The target is a glutathione transferase from Williamsia, and the binder is a nanobody; residues are numbered sequentially along each chain.

Target sequence: MNEKVFHIAFADDWEGAQRFGEYEVSTRGKTLDDVGYIHATTEDKICQTASTVYQDAGLPLVALVIDCQALRAAGGSIAWDDHEQQAAPHAQRPRIMGPLPVDSDVVEPHTLVETSPGEWILG
Starting nanobody sequence: QVQLVETGGGSVQAGDSLTLSCAASERLEDFYRVGWYRQVPGKEREPVAALSPYKDRTNYADSVEGRFTISRDNAKNTMYLRMSSLKPEDTAVYYCAAYRPGVGESRPFYWGQGTQVTVSS

A model of the two together, with the target as the first chain:
């Protein structure tokens, strides 16, 4: 069974990464170097994250669908590291512990479209 | 608003060395990826070398690995491409480039105007 995790990105950031072969944006306005990891989420939290973090940007978004096994095979890793006593189990978030390769076997971009305020679908 | 200005291009003979410089109007450490591209007329720009502040990672095109070195000096807001053992195939316009994450209003990718490097046999 291939586990998937998701990263919401500006389409322009993902397009820019194609030029360098690696994607190093952690979240809106923050780099992998700033944070130490790339923020990721589970499928059920995509819409909440898009609404909470990106709602006022007015720019095209993609959901980067990440195959966890393929990422590990390519040398990457995913941590589900919670702040110790402050994290509830359902609040655990995946953290991608390095750059994402621009490789369709590892990362597949899907257009993320707002269909009504606060509601998003993957294309 | 971000300006990148390349200098150091010129005409040299095969086997010579050149160092290109790229001066930035903003702090280089505010960009998560900086690099050099080159373009031969009639072809698309191709990546040559890139530098990420994340663990000081560098990447090189296969055709230049071992001959070219990218570096930067954050105090001077300047990035460099040290090119040695130049070949006629390295003849191109060289562009510096810088990239930062989108924040909603500005494009994340910036280009310089380019500097010509010509390598004669």
């Amino acid at each position: 069974m291939n586990e998937k995790v998701f990263h919401i990105a500006f389409a322009d950031d993902w397009e820019g990464a194609q030029r360098f072969g690696e994607y190093e944006v952690s979240t809106r306005g923050k780099t992998l170097d700033d944070v130490g990891y790339i923020h990721a989420t589970t499928e059920d939290k995509i819409c909440q994250t898009a609404s909470t973090v990106y709602q006022d940007a007015g720019l095209p978004l993609v959901a980067l669908v990440i195959d966890c096994q393929a990422l590990r095979a390519a040398g990457g890793s995913i941590a589900w590291d919670d702040h110790e006593q402050q994290a509830a189990p359902h609040a655990q978030r995946p953290r991608i512990m390095g750059p994402l390769p621009v490789d369709s076997d590892v990362v597949e971009p899907h257009t993320l479209v707002e269909t009504s305020p606060g509601e998003w679908i993957l294309g | 608003q971000v300006q990148l200005v390349e200098t150091g291009g010129g005409s040299v003979q095969a086997g010579d060395s050149l160092t290109l410089s790229c001066a930035a109007s903003e702090r280089l450490e505010d960009f998560y990826r900086v690099g050099w591209y080159r373009q031969v007329p009639g072809k698309e720009r191709e990546p040559v070398a890139a530098l990420s502040p994340y663990k000081d990672r560098t990447n090189y095109a296969d055709s230049v690995e071992g001959r070219f070195t990218i570096s930067r000096d954050n105090a001077k807001n300047t990035m460099y491409l040290r090119m040695s053992s130049l070949k006629p195939e390295d003849t191109a316009v060289y562009y510096c480039a810088a990239y930062r994450p989108g924040v909603g209003e500005s494009r994340p990718f910036y280009w310089g105007q380019g500097t010509q490097v010509t390598v004669s046999s």

All structures and all statements about binding below come from computation, not from experiment.

The first variant combined R33L in CDR1 with F109W in CDR3. It was a poorer predicted binder than the starting design, which remained the incumbent. R33 had packed on target F20 and formed salt bridges with target E22 and E24; L33 kept only the F20 packing. F109 had packed on target R19, whereas W109 packed on G16. Y32 gained a hydrogen bond to the backbone of E24, but Y37 lost its packing on F20 and P53 its packing on D33. Loss of a positive charge facing two acids may have contributed, although the two substitutions were not separated.

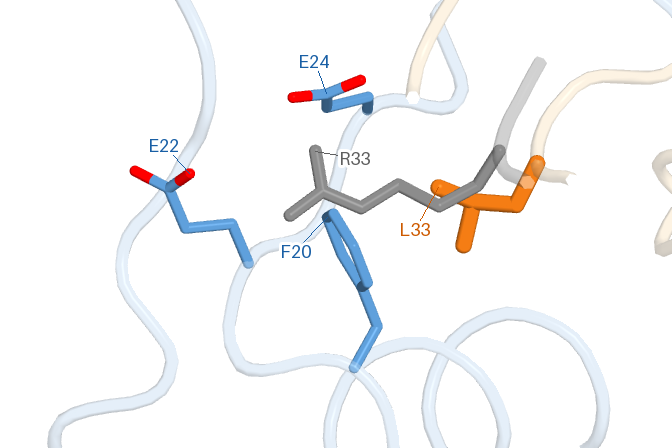
Close-up of R33L, with the old side chain in gray, the new one in orange and target residues F20, E22 and E24 in blue. Here and below, any dashes link polar atoms that lie close in one sampled model; only those that persist from model to model count as bonds in the text.

The next variant carried P108K, near the end of CDR3. It was predicted to destabilize the complex severely, and the incumbent stood. P108 had packed on target D12; with K108 the model could not place the complex with confidence. A lysine could in principle suit an acidic neighbor, so charge does not account for the result, and the contacts offer no clear alternative.

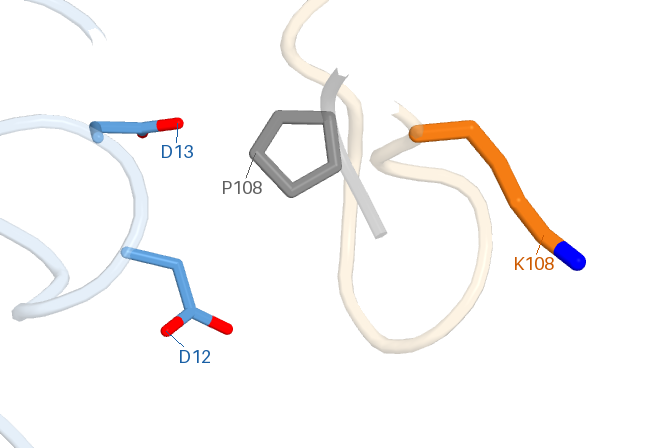
Close-up of P108K, with target residues D12 and D13.

Three CDR3 substitutions, Y99F, R100W and R107Q, were then tested together. Predicted affinity decreased sharply, and none was kept. In the incumbent, Y99 packed on target G16 and F20, R100 made only slight contact with D13, and R107 had no lasting contact. The variant's pose was too uncertain to show what replaced them. Two positive charges were removed close to an acidic stretch of the target, which may have mattered, but the loss cannot be assigned to any one substitution.

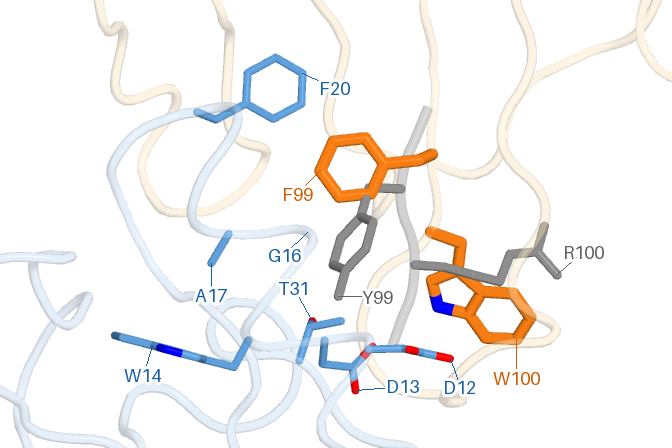
Close-up of Y99F and R100W, with target residues D12, D13, W14, G16, A17, F20 and T31.

G104M, also in CDR3, was tested alone. This variant was expected to reduce affinity greatly, so G104 was retained. The glycine lay lightly against target F10, R28, A57 and L59, and the model gave no reliable placement for the methionine. Glycine has no side chain, so a likely reason is that methionine was too bulky for this spot.

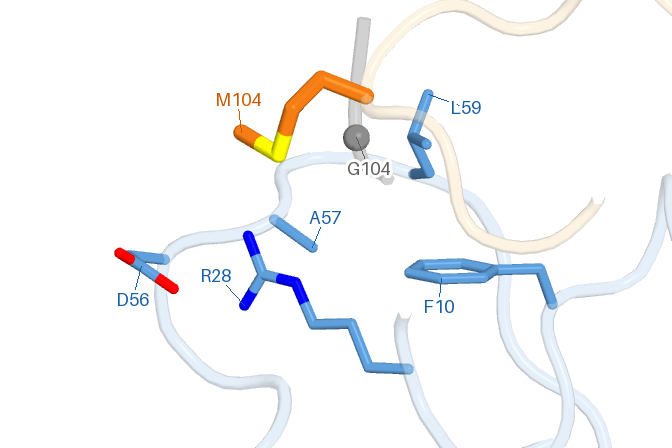
Close-up of G104M, with target residues F10, R28, D56, A57 and L59.

Another variant joined Y54W and R57K in CDR2 to V103D in CDR3. It was a far poorer predicted binder, and the incumbent was unchanged. Y54 had packed on target L32, D33, G98 and P99; R57 had formed a salt bridge with E22; V103 had made glancing contact with F10, R28 and G29. None of the replacements was confidently placed. Lysine keeps the positive charge of arginine, so loss of charge at position 57 is not the explanation, and the three effects remain entangled.

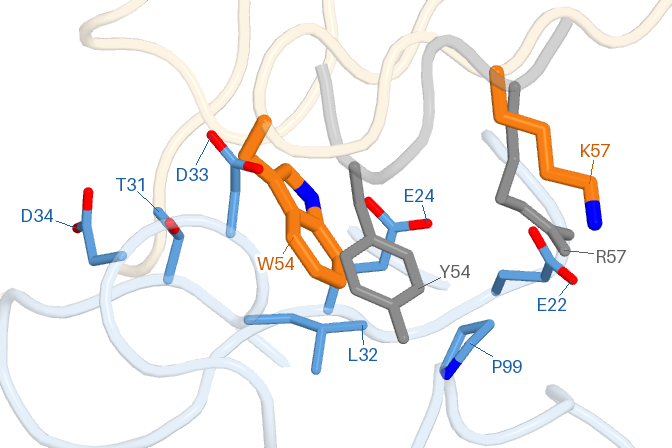
Close-up of Y54W and R57K, with the variant laid onto the earlier design's pose and target residues E22, E24, T31, L32, D33, D34 and P99.

R57L changed the same CDR2 arginine on its own. The complex was predicted to be strongly destabilized, and R57 stayed. The salt bridge with target E22 requires a charged partner, which leucine cannot be. That loss probably explains much of the decline, though the variant's pose was itself uncertain.

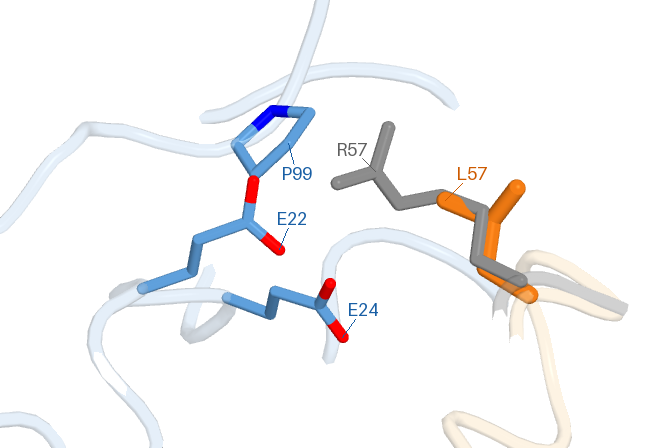
Close-up of R57L, with the variant laid onto the earlier design's pose and target residues E22, E24 and P99.

G102P placed a proline in the middle of CDR3. Predicted affinity decreased by a large margin, and the substitution was dropped. The backbone of G102 had hydrogen-bonded to target D13 and to the backbone of target G29. Proline is more rigid than glycine and less able to form backbone hydrogen bonds, so these links were probably disturbed; no dependable pose was available to confirm it.

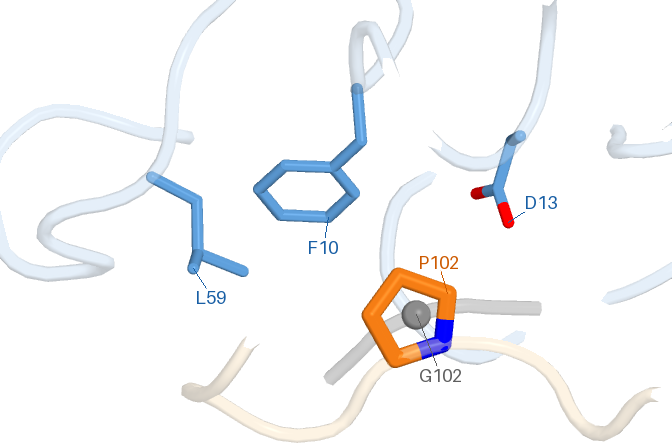
Close-up of G102P, with target residues F10, D13 and L59.

The following variant combined Y99I, R107E and F109G, all in CDR3. It was a poorer predicted binder than the incumbent, by a plain rather than a drastic margin. Y99 had packed on target G16 and F20 and F109 on R19, while R107 had no stable contact. The new side chains could not be located with confidence. Two aromatic rings were lost and a negative charge was introduced near target acids, each a plausible cause, but none was isolated.

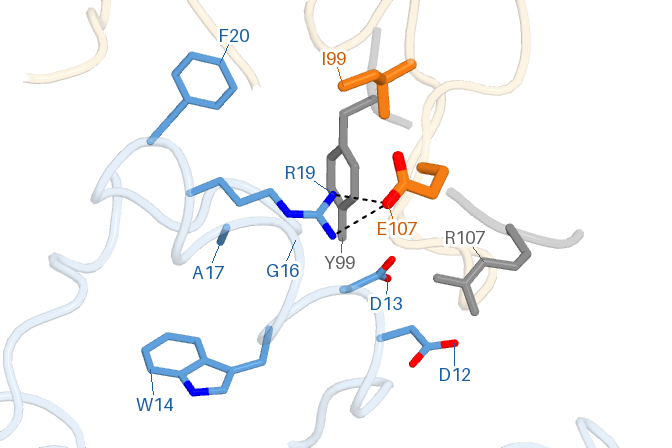
Close-up of Y99I and R107E, with target residues D12, D13, W14, G16, A17, R19 and F20.

Y32T in CDR1 was paired with N59K in CDR2. This variant was expected to enhance affinity, and it became the incumbent with both substitutions. T32 kept the packing on target E24 and T31 but gave up V25. K59 touched F20 only lightly, where N59 had lightly touched E22. Elsewhere, P101 gained packing on D13 and F109 on G16, while Y37 lost its contacts with R19 and F20. This mixed exchange does not explain the gain, nor show which substitution produced it.

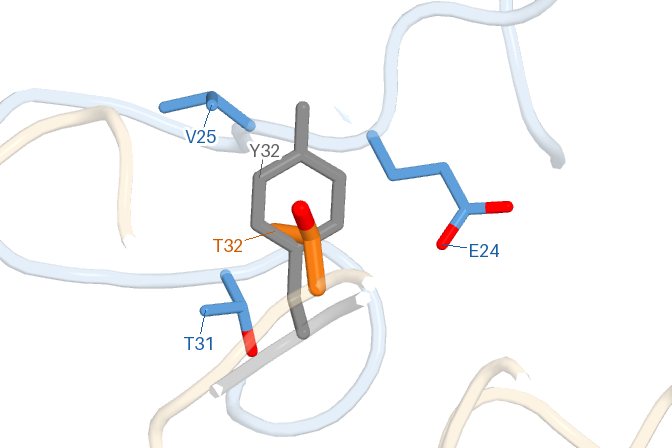
Close-up of Y32T, with target residues E24, V25 and T31.

On that background, Y99H was tested alone in CDR3. It was a better predicted binder, so H99 was carried forward. Y99 had hydrogen-bonded to the backbone of target D13 and packed on G16 and F20; H99 merely brushed D13, G16, F20 and V25. Meanwhile P101 shifted its packing from D13 to G29, K30 and T31. The direct contacts at position 99 weakened, so they do not explain the improvement; the fuller packing of P101 may have helped.

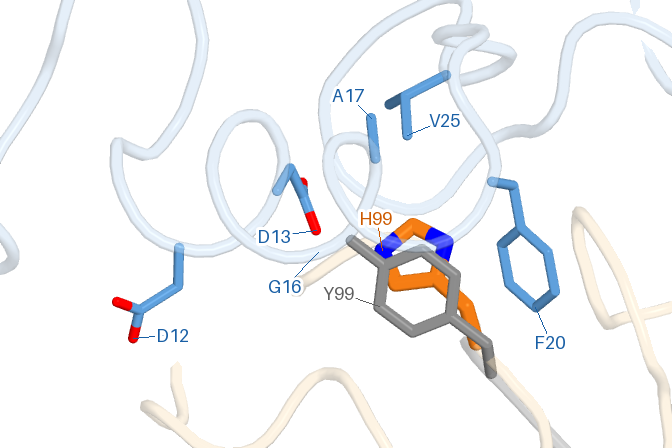
Close-up of Y99H, with target residues D12, D13, G16, A17, F20 and V25.

R33V in CDR1, S52H in CDR2 and V103I in CDR3 came next as a set. The complex was predicted to be more stable, and all three substitutions entered the incumbent. V33 kept the packing on target F20 but lost the salt bridges of R33 with E22 and E24. H52 kept the hydrogen bond to E24 and added packing on it, and I103 preserved the backbone hydrogen bond to R28. K59 now formed a salt bridge with E22, which may have offset the charge lost at position 33. Y37 also regained F20, and P108 reached E15. The separate contributions are unknown.

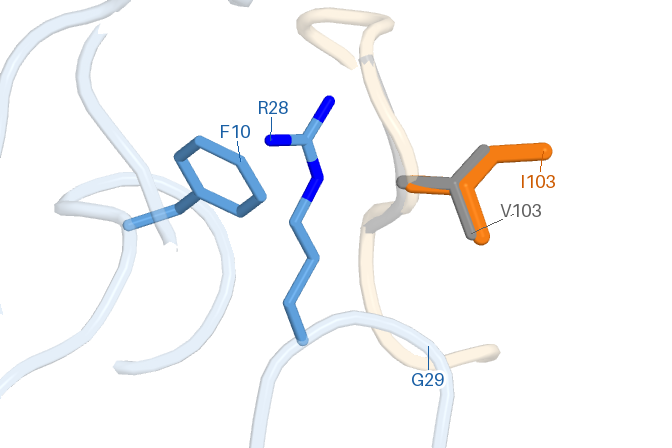
Close-up of V103I, with target residues F10, R28 and G29.

A variant with P53M and R57P in CDR2 and I103L in CDR3 followed. Predicted affinity fell steeply, and the incumbent was kept. P53 had packed on target D33, R57 had bridged both E22 and E24, and the backbone of I103 had hydrogen-bonded to R28. The model reached no trustworthy arrangement for the replacements. Proline cannot supply arginine's charge, a probable factor, but the other two substitutions may also have contributed.

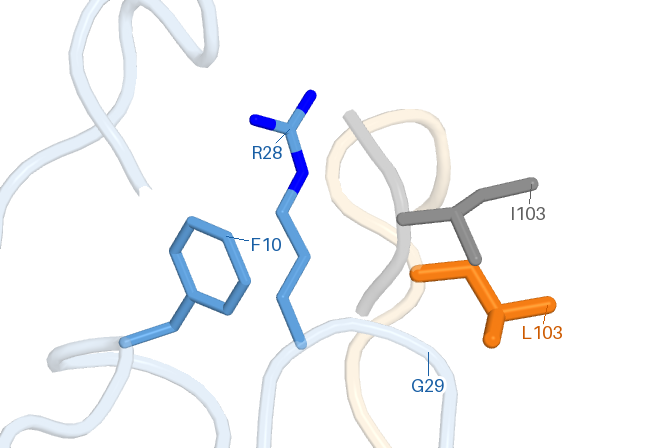
Close-up of I103L, with target residues F10, R28 and G29.

F31N and T32H changed neighboring CDR1 residues. Together they made a much poorer predicted binder, and neither was adopted. F31 had only grazed target T31, while T32 had packed on E24, V25 and T31; N31 and H32 held no stable contact. H52 gained a hydrogen bond to the backbone of F20 and packing on E22, but Y54 lost G98 and R57 lost its bridge to E24. The loss of CDR1 packing is consistent with the decline, without showing which substitution caused it.

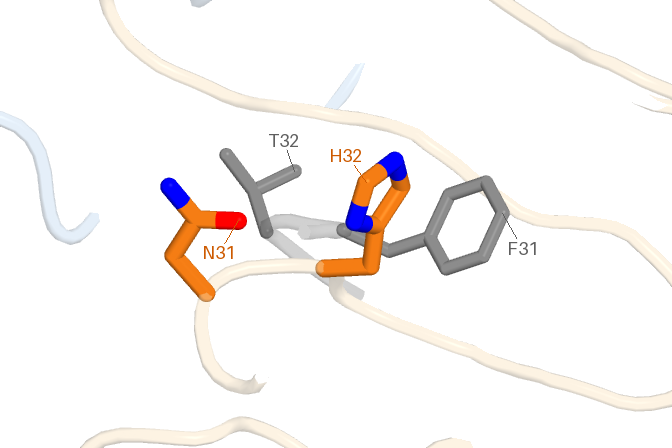
Close-up of T32H and F31N, with the old binder laid onto the new pose and no target residue close enough to be drawn.

Y54L altered the CDR2 tyrosine alone. It was predicted to destabilize the complex greatly, and Y54 was retained. The tyrosine had packed on target L32, D33, G98 and P99, whereas L54 kept no lasting contact. T32 also lost E24 and V25, and P108 lost E15. Leucine is smaller and not aromatic, so it probably could not replace the tyrosine's broad packing.

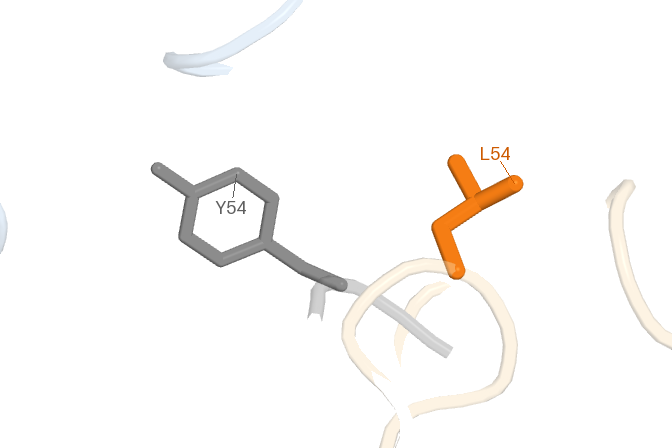
Close-up of Y54L, with the old binder laid onto the new pose and no target residue close enough to be drawn.

Y54F preserved the aromatic ring at this position and removed only the hydroxyl group. Even so, predicted affinity decreased greatly, and the incumbent stood. The same four target residues were at stake, but the model did not settle on a pose. The hydroxyl appears to matter in the predictions, yet the incumbent's contacts here were all packing, so they do not show why.

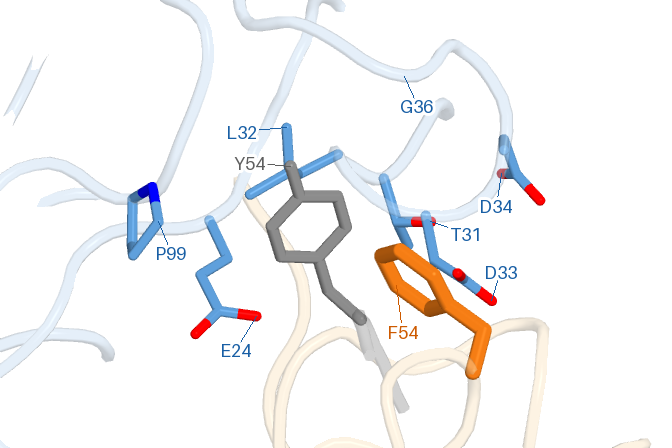
Close-up of Y54F, with the variant laid onto the earlier design's pose and target residues E24, T31, L32, D33, D34, G36 and P99.

E29Y in CDR1 was combined with H99N in CDR3. This was a far poorer predicted binder, and both substitutions were rejected. E29 had made slight contact with target T31 and D34, while H99 now hydrogen-bonded to D13 and packed on it. Neither new side chain was placed confidently. Asparagine is polar but smaller than histidine and lacks its ring, which may have weakened the D13 contact; E29Y could equally be responsible.

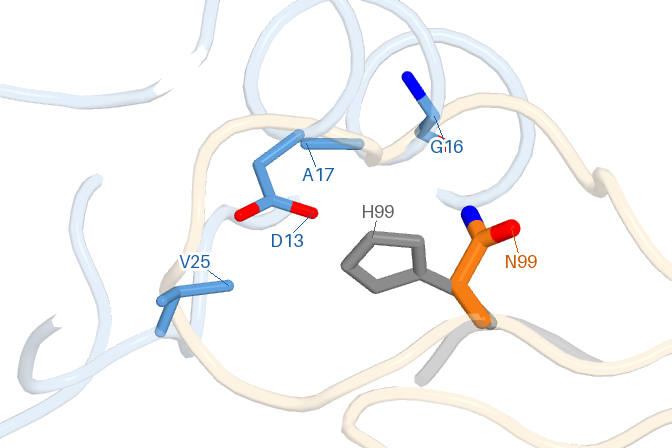
Close-up of H99N, with the variant laid onto the earlier design's pose and target residues D13, G16, A17 and V25.

P101I replaced a CDR3 proline. The substitution was expected to reduce affinity severely, and P101 was kept. The proline had packed on target V25, G29, K30 and T31, and no confident arrangement emerged for I101. Isoleucine is also hydrophobic, so polarity is not the issue; its different shape and greater flexibility may be.

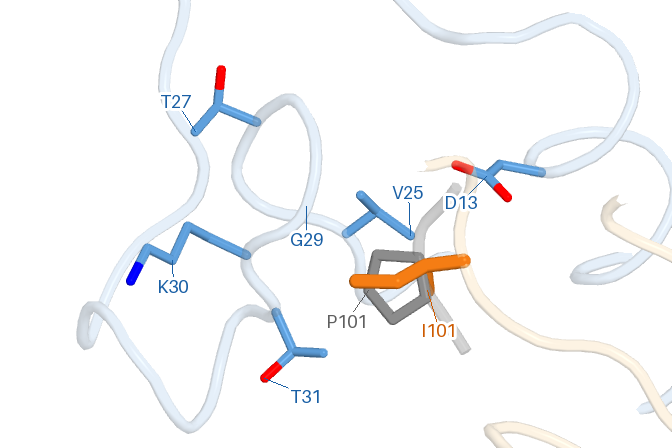
Close-up of P101I, with target residues D13, V25, T27, G29, K30 and T31.

The best design overall was therefore the incumbent carrying Y32T, R33V, S52H, N59K, Y99H and V103I, a far better predicted binder than the starting nanobody.

Best nanobody sequence: QVQLVETGGGSVQAGDSLTLSCAASERLEDFTVVGWYRQVPGKEREPVAALHPYKDRTKYADSVEGRFTISRDNAKNTMYLRMSSLKPEDTAVYYCAAHRPGIGESRPFYWGQGTQVTVSS

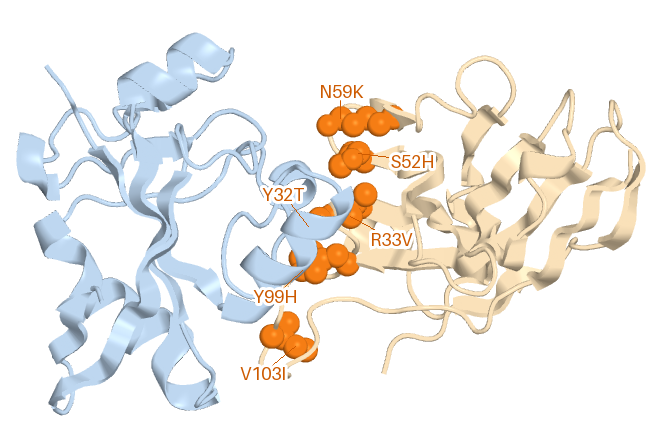
The whole final complex, with the target in pale blue, the binder in pale orange and the side chains that differ from the start as orange spheres.

The predictions favor a binder that meets this target's acidic surface with well-placed positive charge. R57 bridges target E22 and E24, and K59 bridges E22; replacing R57 with leucine alone was strongly disfavored. Position 54 calls for tyrosine, packed on L32, D33, G98 and P99: neither leucine nor phenylalanine sufficed. In CDR3, G102 and G104 should stay glycine, and P101 and P108 should stay proline, since each single replacement tested there was predicted to be highly damaging.

At position 99, histidine beside D13 was favored over tyrosine; phenylalanine, isoleucine and asparagine fared worse, but only alongside other changes. T32, V33, H52 and I103 belong to the best design, although their individual value is unproven. V33 in particular arrived with K59 already present, while leucine there, without K59 and paired with F109W, did worse. F109 is best left alone, as both variants that changed it lost predicted affinity, though never in isolation. Above all, the predictions advise against removing the charge at R57, adding bulk at the CDR3 glycines, or disturbing Y54.